Q: The target is a DUF3572 domain-containing protein from a Hyphomicrobiales bacterium, with this sequence: MKVVNRLKVPRTKSGLNFQEAETVGAAGFSFLASEPEYFSRFASITGIDLSDVAETAGTREFLGGVLEYLMNDESLLLSFCQNNNFQPASVRSAQLILSGNNSEH

The starting nanobody, numbered sequentially like the target, is: QVQLQESGGGLVQAGGSLRLSCAASAAISGLILMGWYRQAPGKERAAAAAAVARNVTLAADSVKGRFTISRDNAKNTVYLQMNSLKPEDTAVYYCAADYVDNVFTKYWGQGTQVTVSS

In silico complex, binder last:
């Protein structure tokens, strides 16, 4: 029996819960995969290959890494935020939640 | 719940071609990852090719240039075109899918046997 569903991260002060953070992360991955050039650069810089994607896509660690990548490129981050109606602060909060960092301030 | 059903496997001579199909019981337009995995006798299941979102495909080095993954969203079907087949491609091939709304759940097909004779 798996108990993964019972290990939810509490809401941050920004109001994001864990499932909302996962939604932001999944949107980030879809955004990177929307154009071959975006995904090719992401894969080249992060070193991700087919086995990494096949084995780890959908994990908290993977989705957190996607958002971290986006946050390290301001122009790309802003495009992502505009296309998905996210605030940059919400992306930062989602990344922290997905990395297992309960950053309540 | 998503159900996946593979078809198109069989026996083929080396150098031949096969096309595998994976029909999904739900819309595939929302998939973040859909792929083909294979398990050769005595080996672990490994990814052969994957479609990421709508526009990106990945393939294992051992099949690059020979296998092409594609999708038909109207038919909720993903295809694996396998060309220039080699005996080492002999395996059970599985379709798997990860949905955006359920990123922690991977759905698997039952598998289809591909046998490549020399």
């Amino acid at each position: 029996m798996k108990v993964v569903n019972r290990l939810k991260v509490p809401r941050t002060k920004s109001g994001l819960n864990f499932q909302e953070a996962e939604t932001v992360g999944a949107a980030g991955f879809s955004f990177l995969a929307s154009e071959p050039e975006y995904f090719s650069r992401f894969a080249s810089i992060t070193g991700i290959d087919l086995s990494d994607v096949a084995e780890t896509a959908g994990t908290r660690e993977f989705l957190g890494g996607v958002l971290e990548y986006l946050m390290n490129d301001e122009s790309l981050l802003l495009s992502f935020c505009q296309n998905n109606n996210f605030q940059p602060a919400s992306v930062r909060s989602a990344q922290l939640i997905l990395s297992g960092n309960n950053s309540e301030h | 719940q998503v159900q996946l059903q593979e078809s198109g496997g069989g026996l083929v001579q080396a150098g031949g071609s096969l096309r595998l199909s994976c029909a999904a019981s739900a819309a595939i337009s929302g998939l973040i990852l859909m792929g083909w995995y294979r398990q050769a006798p005595g080996k672990e299941r490994a990814a052969a090719a994957a479609a990421v979102a709508r526009n990106v495909t990945l393939a294992a080095d051992s099949v690059k240039g020979r296998f092409t993954i594609s999708r038909d969203n109207a038919k909720n079907t993903v295809y694996l075109q396998m060309n220039s087949l080699k005996p080492e491609d002999t395996a059970v091939y599985y379709c798997a899918a990860d949905y955006v709304d359920n990123v922690f759940t991977k759905y698997w097909g039952q598998g289809t046997q591909v046998t490549v004779s020399s």

A: All structures and effects on binding here are computed, and none has been tested experimentally.

Q: What does A50N+L58M do to the starting design?

A: It is predicted to weaken binding, so the start remains the reference. In CDR2, Ala50 grazes the target's Leu50, while Leu58 rests against target Phe39, Leu50 and Val53. Polar asparagine may suit that greasy patch poorly, but the variant has no reliable pose to show what either edit does.

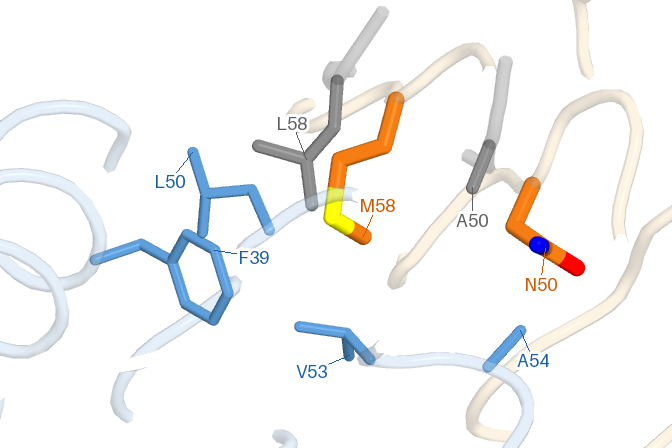
A50N+L58M near target Phe39, Leu50, Val53 and Ala54, with old side chains gray, new ones orange and target residues blue. These views use one predicted model apiece and draw its polar contacts as dashes; the description keeps to bonds found in a majority of the models.

Q: What about L33D+F104Y?

A: The pair is predicted to impair binding severely and is dropped. Leu33 in CDR1 lies against the target's Val53, and Phe104 in CDR3 against its Glu22 and Arg60. No dependable pose emerges. Burying aspartate's charge could be costly, though this round cannot separate the edits.

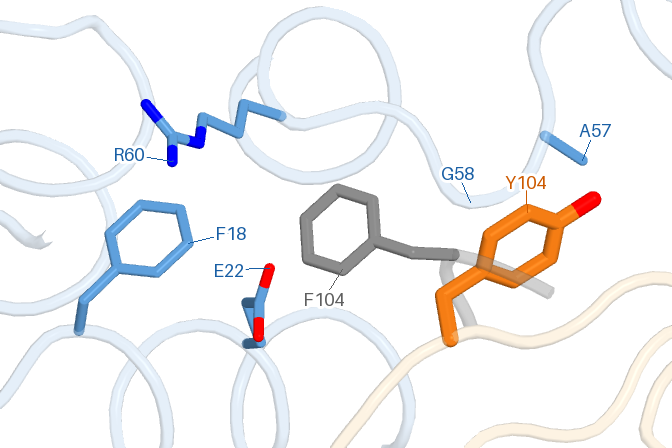
F104Y overlaid near target Phe18, Glu22 and Arg60.

Q: And K106F?

A: This edit is predicted to weaken binding greatly, so the reference stands. Lys106 in CDR3 only brushes the target's Ala54, and the variant's placement is uncertain. So faint a contact does not explain the loss.

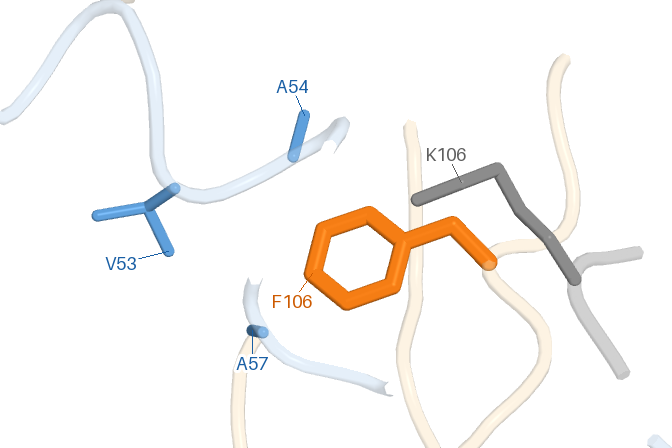
K106F beside target Val53, Ala54 and Ala57.

Q: How does F104Y fare alone?

A: It is predicted to strengthen binding greatly and becomes the reference. The binder shifts, and the ring leaves target Glu22 and Arg60 for Phe29, Ala57 and Gly58, plausibly a better nonpolar seat. Binder Val56 gains target Pro36, while binder Asn55 loses its hydrogen bond to target Ser34. The result also points to L33D as the problem in round two.

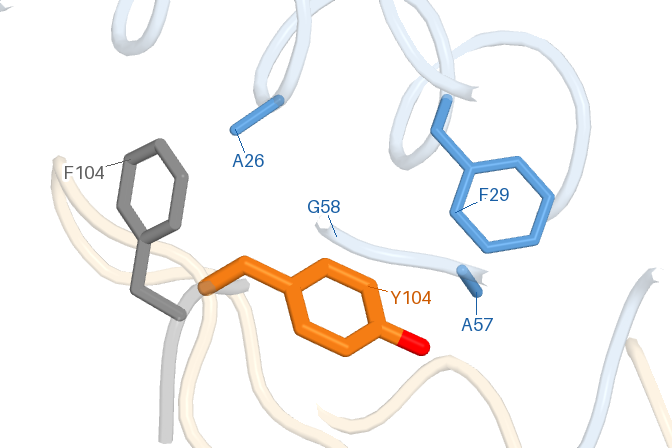
F104Y overlaid among target Ala26, Phe29, Ala57 and Gly58.

Q: What comes of V52L+R54S?

A: Together they are predicted to improve binding, and both are carried forward. In CDR2, Leu52 keeps valine's contact with target Phe39 but not Ala33. Ser54 gives up arginine's salt bridge to target Glu35, yet makes two hydrogen bonds to the target's Ala33 backbone and nestles against Ser34, Glu35 and Pro36. That close fit may outweigh the salt bridge, though neither edit is tried alone.

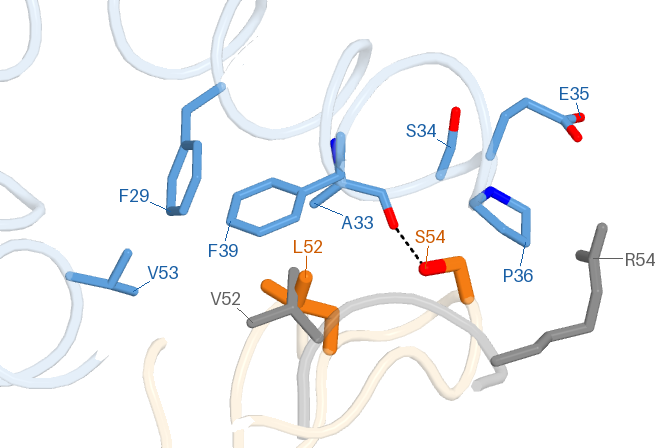
V52L+R54S with target Ala33, Ser34, Glu35, Pro36 and Phe39.

Q: What happens with A59F+D98M?

A: The combination is predicted to impair binding and is set aside. Binder position 59 barely reaches target Leu50 either way. Met98 in CDR3 meets target Ala54 and Ala57, where aspartate only skimmed Ala57. However, binder Leu33 loses target Val53 and Tyr104 loses Phe29, which may cost more.

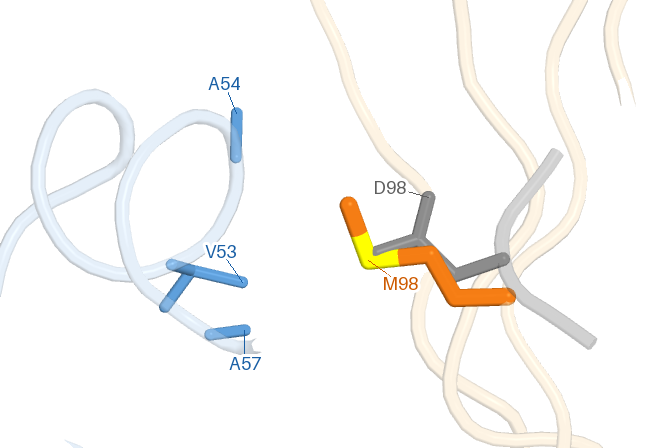
D98M near target Val53, Ala54 and Ala57.

Q: How about I32L+S54P?

A: These edits are predicted to weaken binding sharply and are not kept. The pose moves, with CDR1 residue 32 trading target Ser30 for Ala26, and binder Tyr104 leaving target Phe29. Pro54 makes no lasting contact. Proline lacks both a backbone NH and a hydroxyl, which may explain why serine's hydrogen bonds vanish.

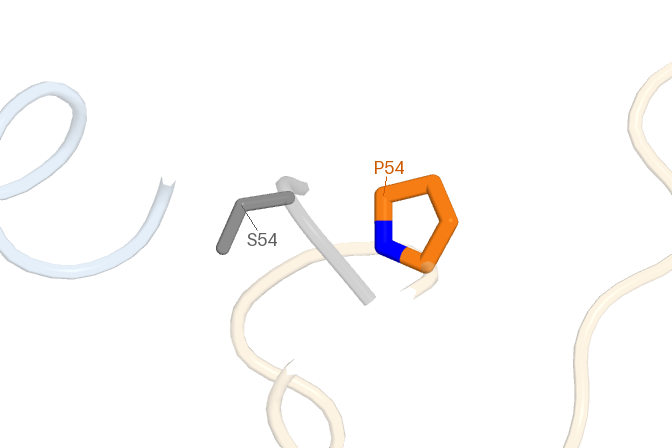
S54P in overlay, with no target residue close enough to draw.

Q: What is the effect of S54A+N102R?

A: It is predicted to impair binding, leaving the reference unchanged. The binder's Ala54 retains the backbone-to-backbone bond with target Ala33 but loses the second bond and the contacts with Glu35 and Pro36. In CDR3, Asn102's backbone bond to target Thr23 gives way to Arg102 merely grazing Gln19 and Thr23. Either loss could matter.

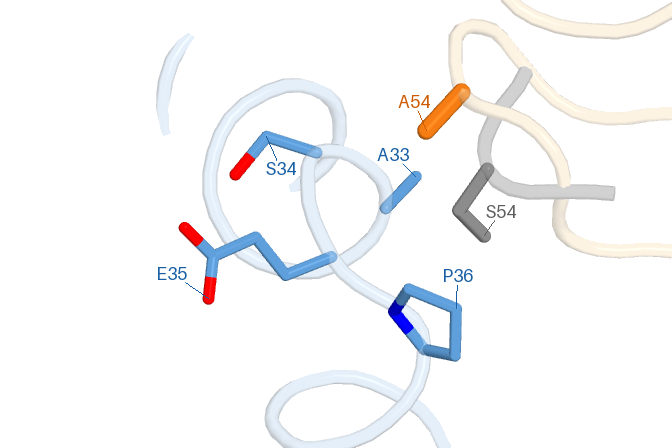
S54A beside target Ala33, Ser34, Glu35 and Pro36.

Q: And L33R+Y104E?

A: The pair is predicted to weaken binding drastically and is discarded. Leu33 had covered target Val53, and Tyr104 target Ala26, Phe29, Ala57 and Gly58. Charges probably suit these nonpolar surfaces badly, though there is no trustworthy pose to check.

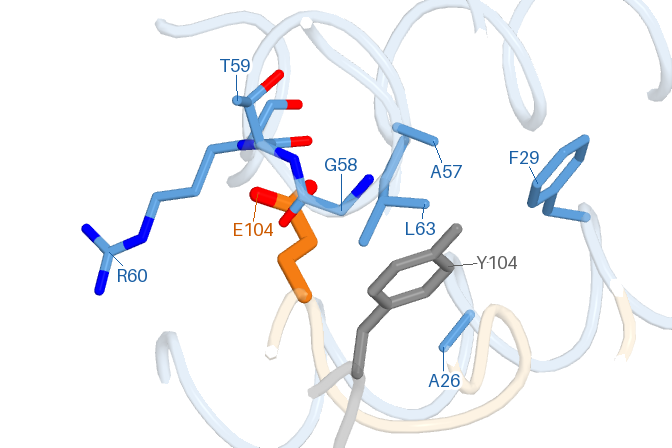
Y104E overlaid near target Ala26, Phe29, Ala57 and Gly58.

Q: What does L33W+S54F do?

A: It is predicted to impair binding heavily, so the reference holds. Trp33 reaches beyond target Val53 to Phe29, Ala54 and Ala57. Phe54, though, lies on target Ser30 and Ala33 without serine's hydrogen bonds, and binder Asn102 loses its bond to target Thr23. The wider packing apparently cannot compensate.

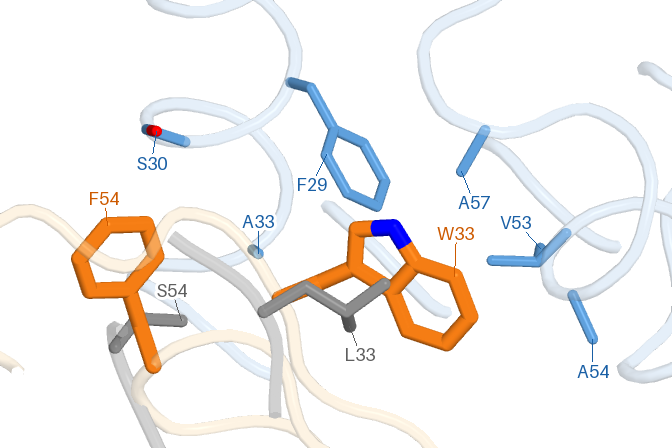
L33W+S54F overlaid with target Phe29, Ser30, Ala33, Val53 and Ala54.

Q: How does I32G+A53K compare?

A: It is predicted to weaken binding substantially and is dropped. Lys53 in CDR2 adds a hydrogen bond to target Ser30 and contacts Ala33 and Ser34, where alanine scarcely reached Ala33. But Ile32 had pressed against target Phe29 and Ser30, and glycine makes only glancing contact, probably leaving a gap.

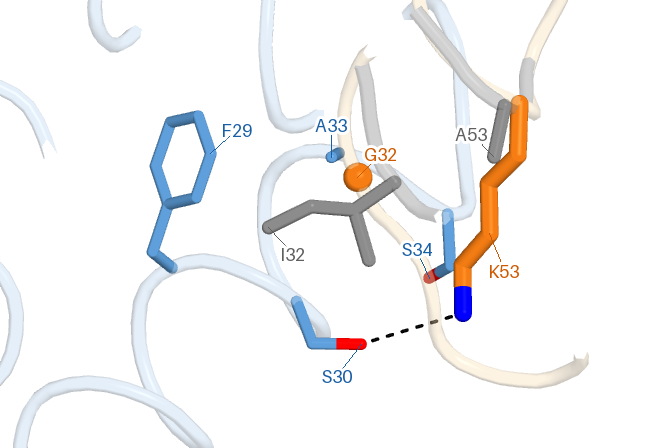
I32G+A53K near target Phe29, Ser30, Ala33 and Ser34.

Q: What about I32L+D98Q?

A: This combination is predicted to impair binding and is not retained. Gln98 gains a hydrogen bond to the target's Ala57 backbone, while Leu32 keeps target Phe29 but loses Ser30. The pose shifts, and binder Ser54 loses both bonds to target Ala33, plausibly a poor trade.

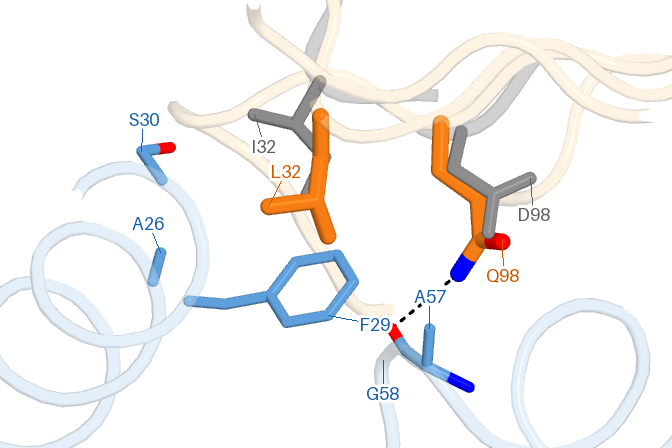
I32L+D98Q overlaid with target Phe29, Ser30 and Ala57.

Q: And Y104S?

A: By itself it is predicted to weaken binding greatly, so tyrosine stays. The ring spanned target Ala26, Phe29, Ala57 and Gly58, whereas serine hardly reaches Gly58. A hydroxyl alone seems insufficient, and since phenylalanine also fares worse, the site appears to favor ring and hydroxyl together.

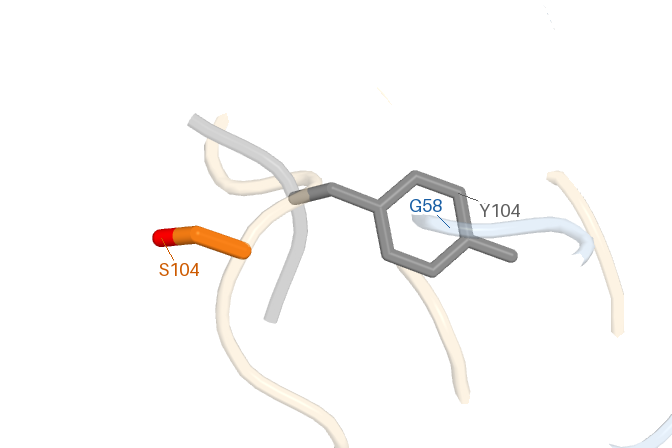
Y104S overlaid beside target Gly58.

Q: What comes of A50W+V100I?

A: These edits are predicted to impair binding severely and are left behind. Binder Ala50 just touched target Leu50, and Val100 in CDR3 sat against target Ala26. Larger side chains could crowd the interface, but without a credible pose that remains a guess.

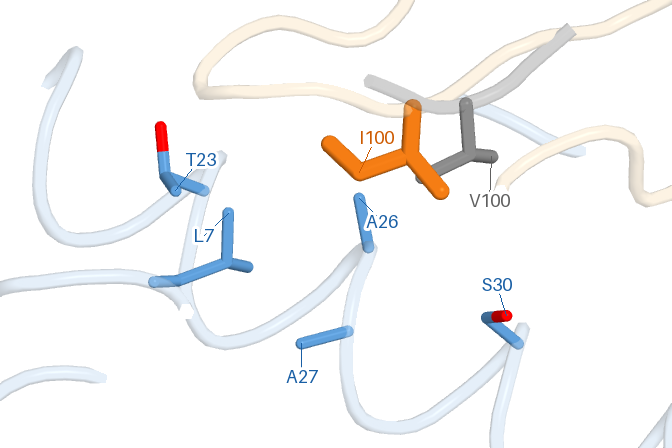
V100I near target Thr23, Ala26, Ala27 and Ser30.

Q: How does A50L+V100T fare?

A: It is predicted to strengthen binding and becomes the reference. The binder's new Leu50 fits against the target's Leu50 and Ala54, while Thr100 only skims target Ala26 and Ser30. Binder Leu33 moves from target Val53 to Phe29. Leucine may fill space that alanine leaves, without asparagine's polarity or tryptophan's bulk, though each was tried alongside another edit.

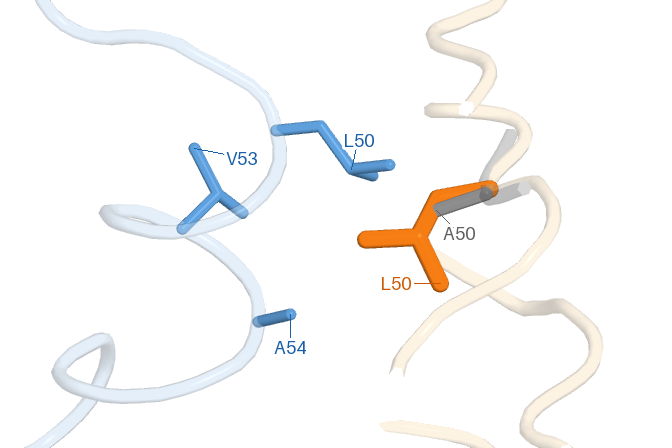
A50L beside target Leu50, Val53 and Ala54.

Q: What happens with S54G+L58W?

A: The pair is predicted to weaken binding markedly, and the reference stays. No reliable pose results. Glycine removes the serine side chain beside target Ala33 through Pro36, and tryptophan may be too large for Leu58's place among target Phe39, Leu50 and Val53.

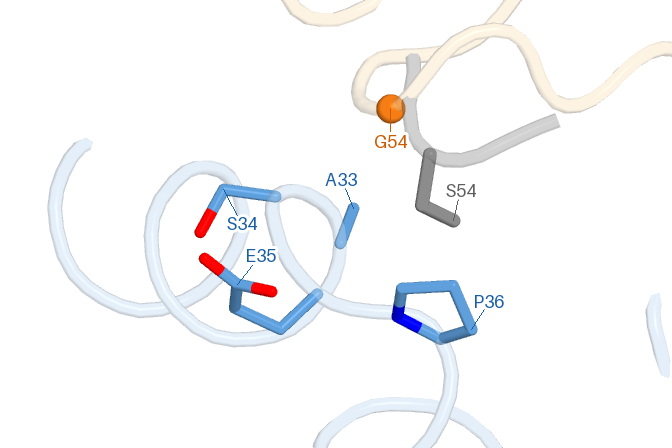
S54G near target Ala33, Ser34, Glu35 and Pro36.

Q: And I32L+S54E?

A: It is predicted to impair binding and is not adopted. Leu32 exchanges target Ser30 for Ala26 and Ala57, while binder Tyr104 loses target Ala26 and Phe29, suggesting the two compete for space. Glu54 holds none of serine's contacts, perhaps being repelled by the target's Glu35.

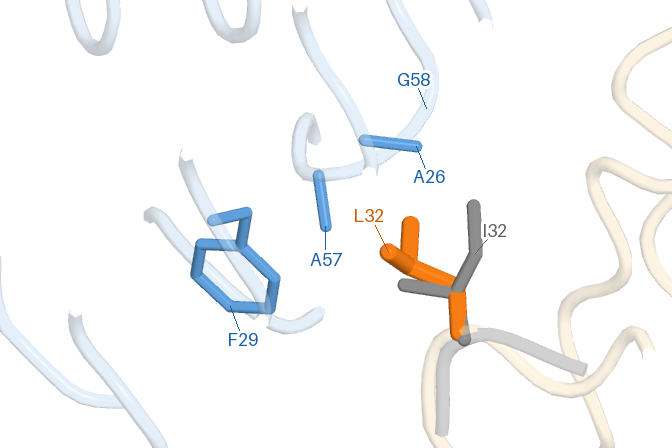
I32L overlaid among target Ala26, Phe29, Ala57 and Gly58.

Q: Which design is best overall?

A: The one carrying A50L+V52L+R54S+V100T+F104Y, which has a confidently modeled interface and is predicted to strengthen binding greatly relative to the start. Its sequence is: QVQLQESGGGLVQAGGSLRLSCAASAAISGLILMGWYRQAPGKERAAAALALASNVTLAADSVKGRFTISRDNAKNTVYLQMNSLKPEDTAVYYCAADYTDNVYTKYWGQGTQVTVSS

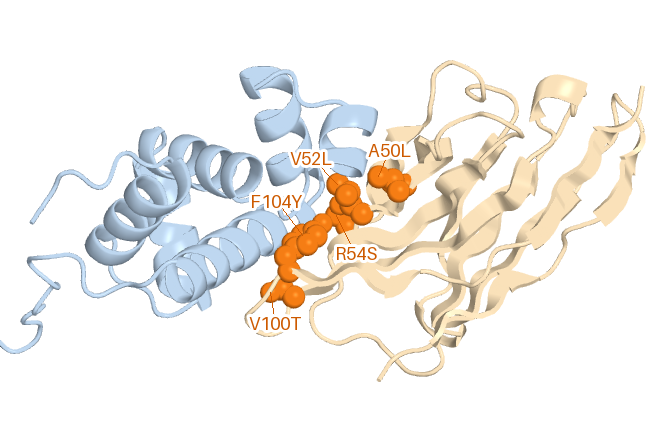
The final complex, with the target pale blue, the binder pale orange and changed side chains as orange spheres.

Q: What does this target want from a binder?

A: The predictions favor nonpolar packing on its helices, edged by hydrogen bonds. The clearest preference is tyrosine at binder position 104, over target Ala26, Phe29, Ala57 and Gly58. Binder Ile32 and Leu33 also cover Phe29. Medium aliphatic side chains at binder positions 50, 52, 56 and 58 cover the patch around target Phe39, Leu50 and Val53.

Small, polar Ser54 on the binder suits the target's Ala33 backbone, while framework Tyr37 bonds to target Ala54 and binder Asn102 to target Thr23.

The predictions argue against serine at binder position 104 and phenylalanine at 106. Less certainly, since these edits came in pairs, they disfavor charges at 33 or 104, tryptophan at 33, 50 or 58, and replacing Ile32 or Ser54. An added contact seems of little value when it displaces these anchors.